Client: The target is an HNH endonuclease: MKEDKAGKGAVRWADVIEITAVNLANKARATVASSNGQQVSRTVKNKDLRFAPADDFKKYIEALIKDQEGRCAITGIEMQHFGREDDPQLLCSLDRIDSDGHYEPGNLQIVCRFVNRWKSDTKDDEFRRLVALVRCAGDPG

The starting nanobody is: QLQLVESGGGLVQAGGSMRLSCAASKNIYVYEMGWHRQAPGKQRELVAKINVGGTDYADSVKGRFTISRDNTKNTVYLQMNSLKVEDTAVYYCAARKGRRSGPYWGQGTQVTVSS

Predicted complex (target, then binder):
Amino acid sequence: MKEDKAGKGAVRWADVIEITAVNLANKARATVASSNGQQVSRTVKNKDLRFAPADDFKKYIEALIKDQEGRCAITGIEMQHFGREDDPQLLCSLDRIDSDGHYEPGNLQIVCRFVNRWKSDTKDDEFRRLVALVRCAGDPG
Amino acid sequence: QLQLVESGGGLVQAGGSMRLSCAASKNIYVYEMGWHRQAPGKQRELVAKINVGGTDYADSVKGRFTISRDNTKNTVYLQMNSLKVEDTAVYYCAARKGRRSGPYWGQGTQVTVSS
């Protein structure tokens, strides 16, 4: 028998985090490439990926997820991971803290997908202020 | 919560060397770590900082001070050579993740350079 009958092995949390980091790194690379390849002949504002070898970017994202203990940087909600999510809105999403800045050390955080959509291009300080207001408000019901 | 503990300060003669250490309570890979100092009667000023992208130094210490990190020990160092009396200050370790977070500060360690 050349192959064991295993279709899938046990999945460790380190491997789940790495798969998520790979997916987030790939999405960011695609965003950077697309912005540089925009048909408009003039480049208005490019986003750069400011990590040396590609492996450093993935490792940085892994370290962010671990530092955040798997929780959304803004809301504290436990995030879910690519391929194992029950709720796609809770998937990890890579957010540039300053949306006009680059993918670089100090400008990145991991948030839930729905949080990233809600934040959009709102400044990080202002968005966090709004989240704090929501947390302090009572249920209107 | 990130906690920082400095060590290595003390009394040293001008022209001498000293190494400060800052032990962090968790992994520091994603943080920008730094050393600041505050001399008597002066405002706290940045001395050196380091993150995964590189290092930066105040002009007054370039060529004399070296910041480094050991990620396996979660520790940041400040090697201070060719010390001058004007380097006398309380030195603080600082950590920052992004613009909004922190900085987190240690309690500081006194460095006194005698002539």

Consultant: Every structure and outcome here comes from computational prediction, with no laboratory measurement behind it.

Client: Numbering sequentially along each chain, the first variant makes Y31P and R99F in the binder. Tyr31 hydrogen-bonds to and rests against target Asp67, while Arg99 grazes target Gly106. What happens?

Consultant: Predicted binding is greatly reduced, so the starting design remains the reference, our best so far. No reliable pose emerges. Proline cannot make tyrosine's hydrogen bond and may distort the CDR1 loop, but either substitution could be responsible.

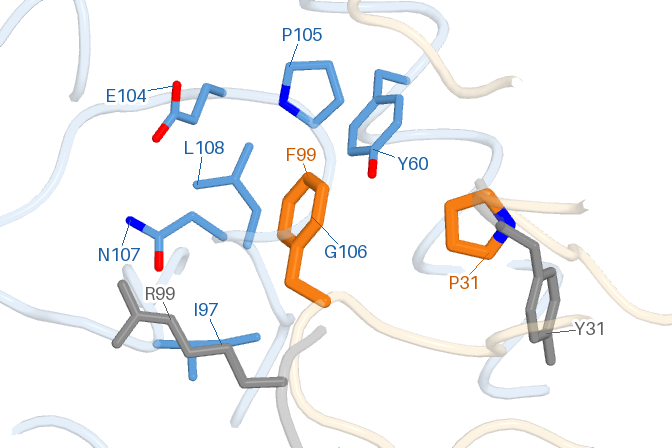
Y31P and R99F are overlaid on the reference pose near target Tyr60 and Gly106, with old side chains gray, new ones orange and target residues blue. These views use one predicted model apiece and draw its polar contacts as dashes; the text counts only contacts that most of the models share.

Client: What about V30I with Y31F? Binder Val30 meets target Tyr60, Ala63, Leu64 and Asp67, its backbone hydrogen-bonding to Tyr60, while Tyr31 bonds to Asp67.

Consultant: This variant comes out behind in the prediction, and its placement is uncertain. Even conservative changes can matter: isoleucine may crowd the target helix, and phenylalanine lacks tyrosine's hydrogen-bonding hydroxyl.

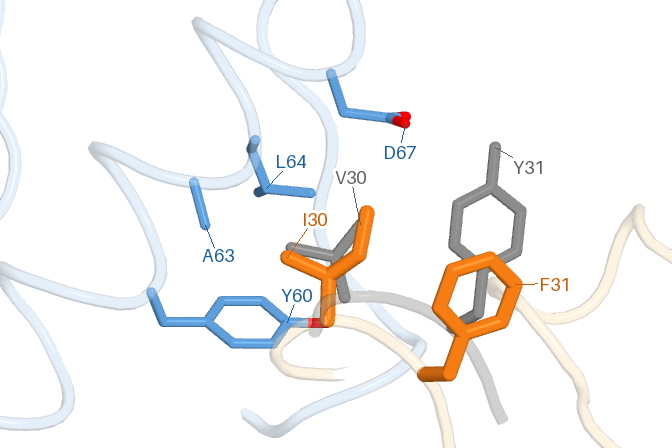
V30I and Y31F appear with target Tyr60, Ala63, Leu64 and Asp67.

Client: V30Y changes that same helix-facing valine, and V52I replaces one lying against target Tyr60 and Pro105. How do they fare?

Consultant: They are predicted to weaken binding sharply. There is no dependable structure to inspect, though a tyrosine ring may be too bulky for the space Val30 occupies.

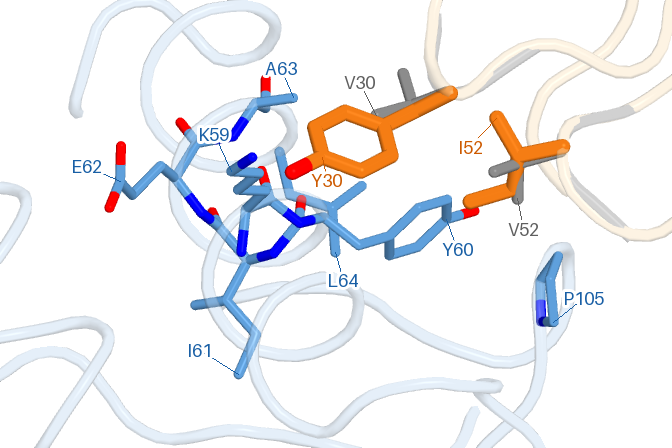
V30Y and V52I are laid onto the reference pose beside target Lys59 through Leu64 and Pro105.

Client: Next are Y29I and G98S. Binder Tyr29 lies across target Lys59, Tyr60 and Ala63, and Gly98 just reaches target Ile97 and Gly106.

Consultant: Predicted binding is essentially unchanged, and the reference stays. Ile29 keeps only the Ala63 contact, and Ser98 is as marginal as glycine. Binder Val52 gains target Phe51, while Tyr31 loses its packing against Asp67. The ring at position 29 seems dispensable in this setting.

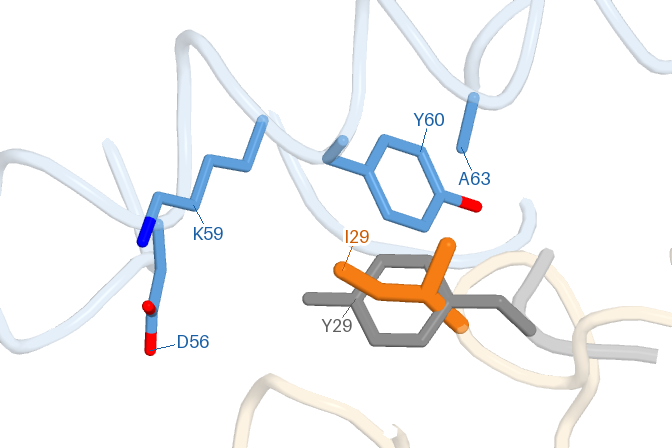
Y29I is shown with target Asp56, Lys59, Tyr60 and Ala63.

Client: Suppose that helix-contacting tyrosine changes through Y29W, together with R100K. Binder Arg100 forms a salt bridge with target Asp125.

Consultant: The predicted effect is strongly negative, with no trustworthy pose. Tryptophan may be too large, or lysine may keep arginine's charge without matching its reach. The pair cannot separate these possibilities.

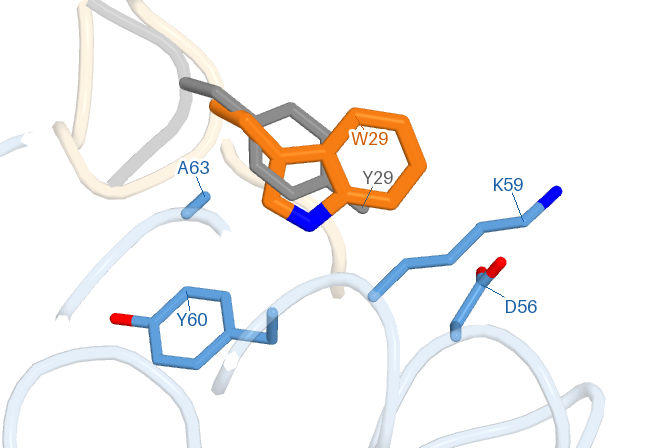
Y29W appears beside target Asp56, Lys59, Tyr60 and Ala63.

Client: And V52L with K97L? Binder Val52 touches target Tyr60 and Pro105, and Lys97, in CDR3, makes a salt bridge to target Asp67.

Consultant: Predicted binding is improved, and both substitutions enter the reference. The binder shifts, with Leu52 meeting target Phe51 and Asp56. Leu97 settles against target Tyr60, Ala63, Leu64 and Asp67, and its backbone hydrogen-bonds to Tyr60. Covering this largely nonpolar helix face plausibly outweighs the salt bridges lost from binder Lys97 and Lys26, although neither leucine can take sole credit.

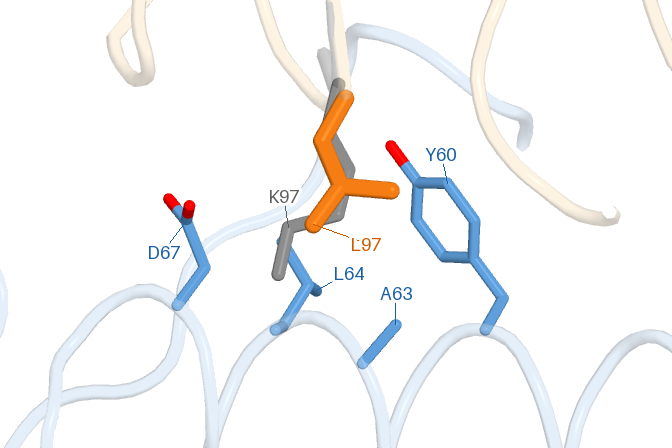
K97L is shown against target Tyr60, Ala63, Leu64 and Asp67, with the old binder laid onto the new pose.

Client: From there, what do Y31R and L52N do? Binder Tyr31 now only brushes Asp67, while Leu52 rests on target Phe51 and Asp56.

Consultant: They are expected to hurt considerably, and the binder cannot be placed with confidence. Polar asparagine is probably a poor partner for the Phe51 ring, and putting arginine near an aspartate does not guarantee a salt bridge.

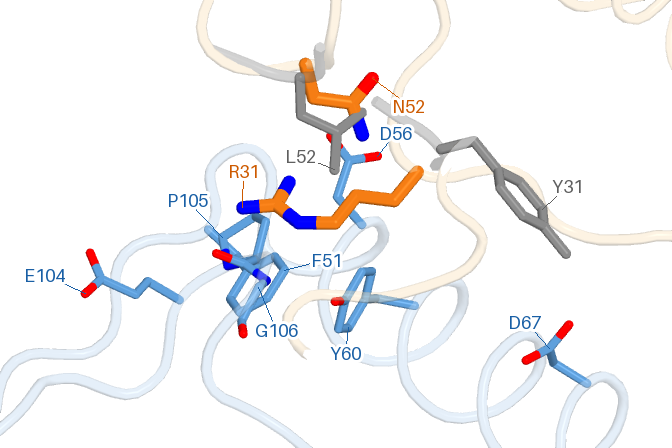
Y31R and L52N are overlaid on the reference pose near target Phe51, Asp56, Tyr60 and Asp67.

Client: Consider R99M and R100H. Binder Arg99 touches target Ile97 and hydrogen-bonds to Gly106 and Asn107. Binder Arg100 forms salt bridges with target Asp124 and Asp125, and contacts Ile97 and the similarly charged Arg128.

Consultant: Predicted binding is reduced. Met99 retains only target Ile97, while His100 hydrogen-bonds to Asp124 and leans on Arg128. The lost polar interactions probably cost more than easing the charge repulsion returns.

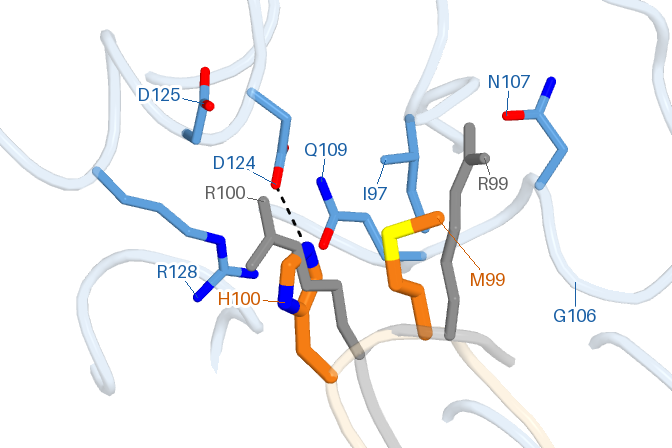
R99M and R100H appear among target Ile97, Gly106, Asn107, Asp124, Asp125 and Arg128.

Client: How about Y31F and L97R? Binder Tyr31 has only a faint contact with Asp67, whereas Leu97 covers target Tyr60, Ala63, Leu64 and Asp67.

Consultant: That variant falls far behind in the prediction and has no convincing pose. Putting a charge on the nonpolar patch is a likely cause, though removing the Tyr31 hydroxyl may contribute.

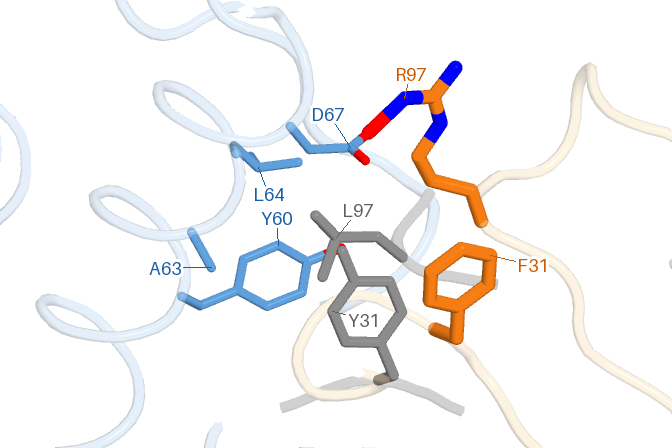
Y31F and L97R are drawn with target Tyr60, Ala63, Leu64 and Asp67.

Client: Now take V30A with S101I. Binder Val30 sits against target Lys59 and Tyr60, and Ser101 hydrogen-bonds to target Asp67.

Consultant: The pair is predicted to weaken binding greatly. Ala30 reaches only Tyr60, and Ile101 touches Asp67 without bonding to it. Despite some new contacts elsewhere, binder Leu97 and Arg99 lose their hydrogen bonds to target Tyr60 and Asn107, respectively. Thinner packing and a nonpolar group beside a carboxylate could both be costly.

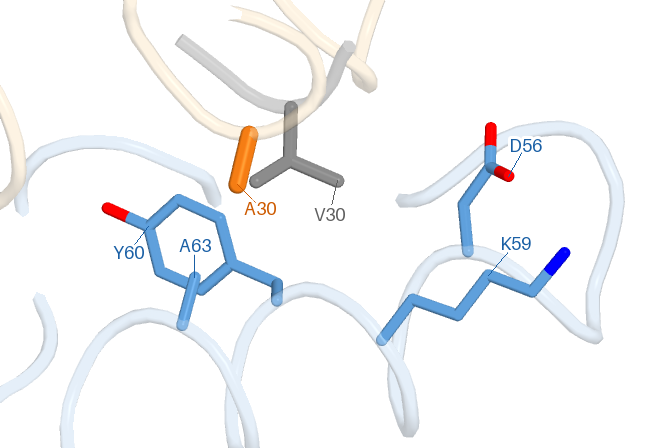
V30A is shown with target Asp56, Lys59, Tyr60 and Ala63.

Client: What if V30A, at that same helix contact, comes with G98L? Binder Gly98 lightly touches target Tyr60 and Gly106.

Consultant: Again the predicted effect is strongly negative, this time without a reliable structure. Every variant replacing Val30 has fallen behind, suggesting that valine's size suits the site, but each carries a second substitution.

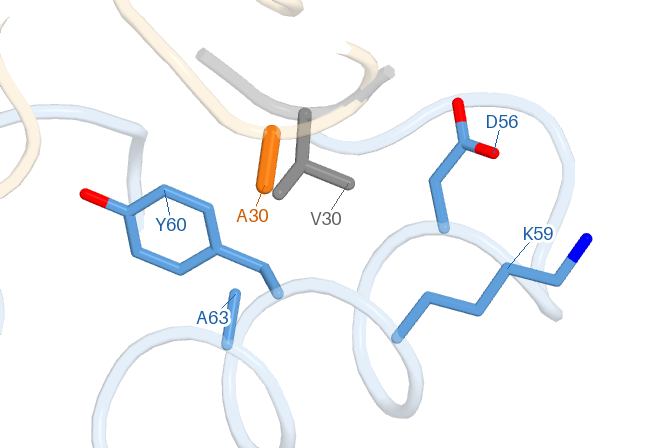
This variant's V30A appears beside target Asp56, Lys59, Tyr60 and Ala63.

Client: Then come N51I and R100N. Binder Asn51 has no consistent partner, while Arg100 pairs with target Asp124 and Asp125 and touches Ile97 and Arg128.

Consultant: These are expected to help, and both are carried forward. In a shifted pose, Ile51 meets target Pro105, while Asn100 touches target Ile97 and hydrogen-bonds to Gln109 and Asp124. Binder Lys26 also regains its salt bridge to Asp67. The benefit may come from added nonpolar contact, from keeping polar bonds without a positive charge beside Arg128, or from both.

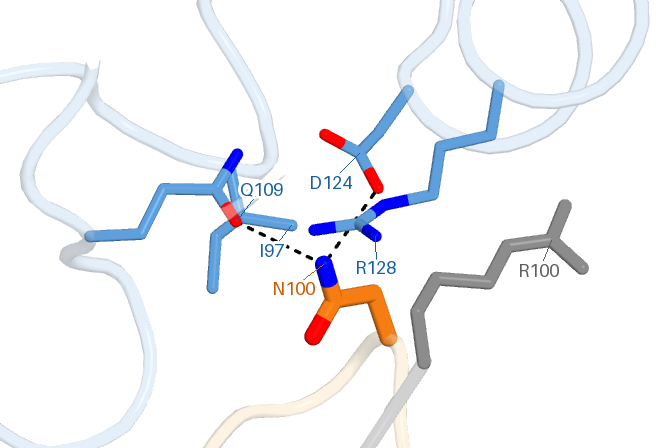
R100N is shown with target Ile97, Gln109, Asp124 and Arg128, with the old binder laid onto the new pose.

Client: What follows from K26R and G98R? Binder Lys26 holds target Asp67 through that salt bridge and a hydrogen bond to its backbone. Gly98 skims target Ile97 and Gly106.

Consultant: This variant comes out ahead in the prediction and becomes the reference. Arg26 only grazes target Lys66 and Asp67, but Arg98 extends along target Leu64, Gln68, Leu108 and Gln109. Binder Gln1 and Tyr29 gain hydrogen bonds to target Glu69 and Asp56, respectively, as some CDR1 contacts with the helix disappear. Filling the space glycine leaves empty may be the advantage, despite target Arg128 nearby.

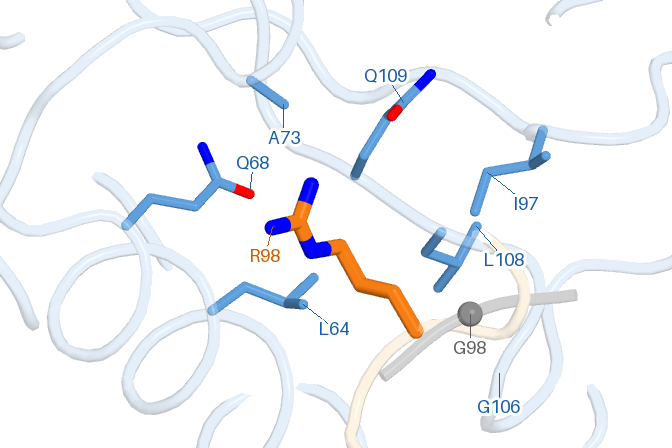
G98R appears among target Leu64, Gln68, Ala73, Ile97, Gly106, Leu108 and Gln109.

Client: And L97V with N100H? Binder Leu97 still covers the helix around Tyr60 and Leu64, while Asn100 touches target Ile97 and bonds to Gln109 and Asp124.

Consultant: They are predicted to weaken binding. Val97 scarcely reaches target Leu64, Asp67 and Gly106, and His100 bonds to target Asp98 in place of asparagine's partners. Valine seems too short for the patch, and histidine may fit the polar site less well.

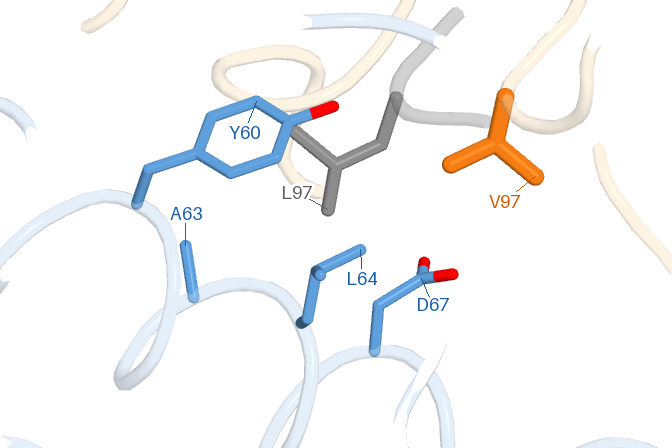
L97V is drawn with target Tyr60, Ala63, Leu64 and Asp67.

Client: What about R98S and R99F? Binder Arg98 lies along target Leu64, Gln68, Leu108 and Gln109. Binder Arg99 contacts target Ile97 and Asn107, hydrogen-bonds to Gly106 and forms a salt bridge with Glu104.

Consultant: Predicted binding is sharply reduced. Ser98 makes only glancing contact with target Ile97 and Gly106. Phe99 keeps the backbone bond to Gly106 and touches Glu104 and Asn107, but loses the salt bridge and the side-chain hydrogen bond. Reach at 98 and charge at 99 probably both matter.

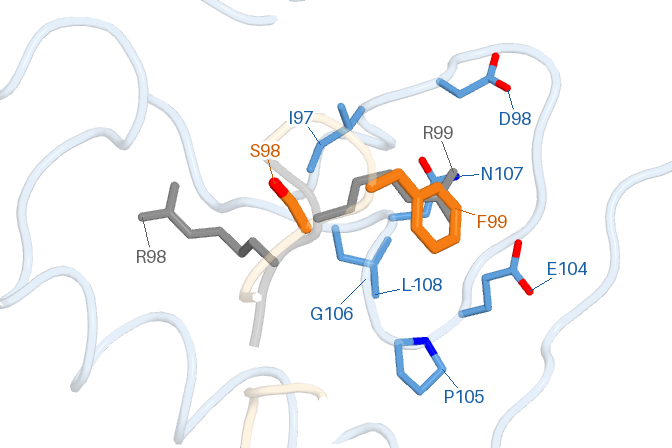
R98S and R99F appear with target Ile97, Asp98 and Glu104 through Leu108.

Client: How do L97D and Y104H fare? Binder Leu97 lies on target Tyr60, Ala63, Leu64 and Asp67, and binder Tyr104 touches and hydrogen-bonds to Asp67.

Consultant: They are expected to hurt badly. The pose shifts, and neither new residue holds a stable contact with the target. Aspartate is likely ill-suited to a nonpolar patch bordered by acidic Asp67, and histidine may lack tyrosine's reach.

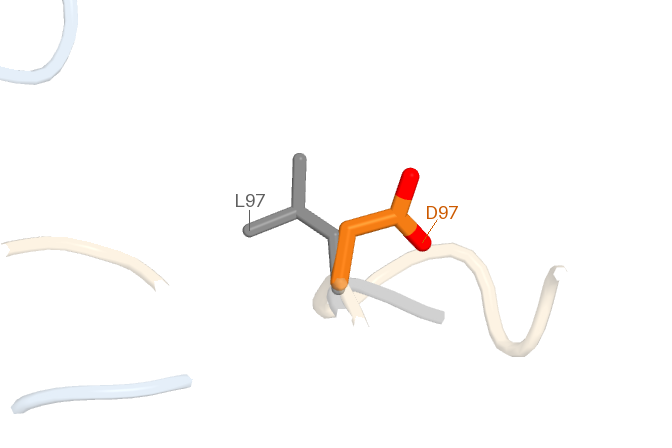
L97D is shown with the old binder laid onto the new pose and no target residue close enough to draw.

Client: Which design is best overall, and what does this target want from a binder?

Consultant: The best carries K26R, N51I, V52L, K97L, G98R and R100N. Its modelled interface is confident, and its predicted binding is far better than the starting design's. Its sequence is: QLQLVESGGGLVQAGGSMRLSCAASRNIYVYEMGWHRQAPGKQRELVAKIILGGTDYADSVKGRFTISRDNTKNTVYLQMNSLKVEDTAVYYCAARLRRNSGPYWGQGTQVTVSS

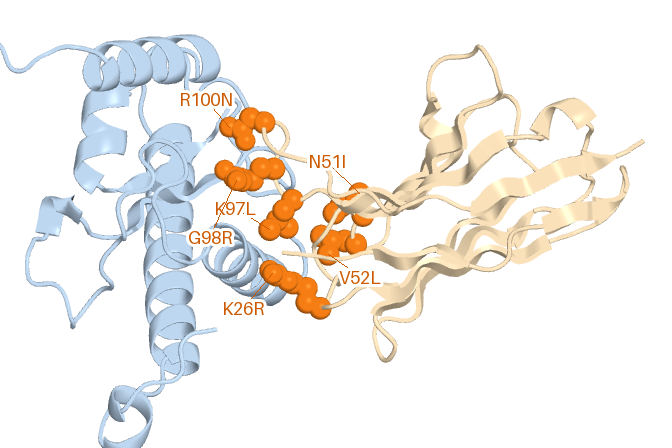
The final complex shows the target in pale blue and the binder in pale orange, with side chains that differ from the start as orange spheres.

Consultant: The predictions favor an interface carried mainly by CDR3, although paired substitutions make each positional preference an inference. Binder position 97 suits leucine, nonpolar and long enough to cover target Tyr60, Ala63 and Leu64. Arginine suits 98, where it reaches target Leu108 and Gln109, and 99, where it engages target Glu104 and Gly106. At 100, small, neutral asparagine bonds to target Gln109 and Asp124.

Around that core, the predictions favor valine at binder position 30, hydrogen-bonding side chains facing target Asp67, such as Tyr31 and Tyr104, and nonpolar residues at 51 and 52, with Ile51 against target Pro105. They argue against replacing binder Leu97 with anything charged or shorter, resizing Val30, replacing Tyr31, or trading the polar contacts of Arg99 for hydrophobic bulk.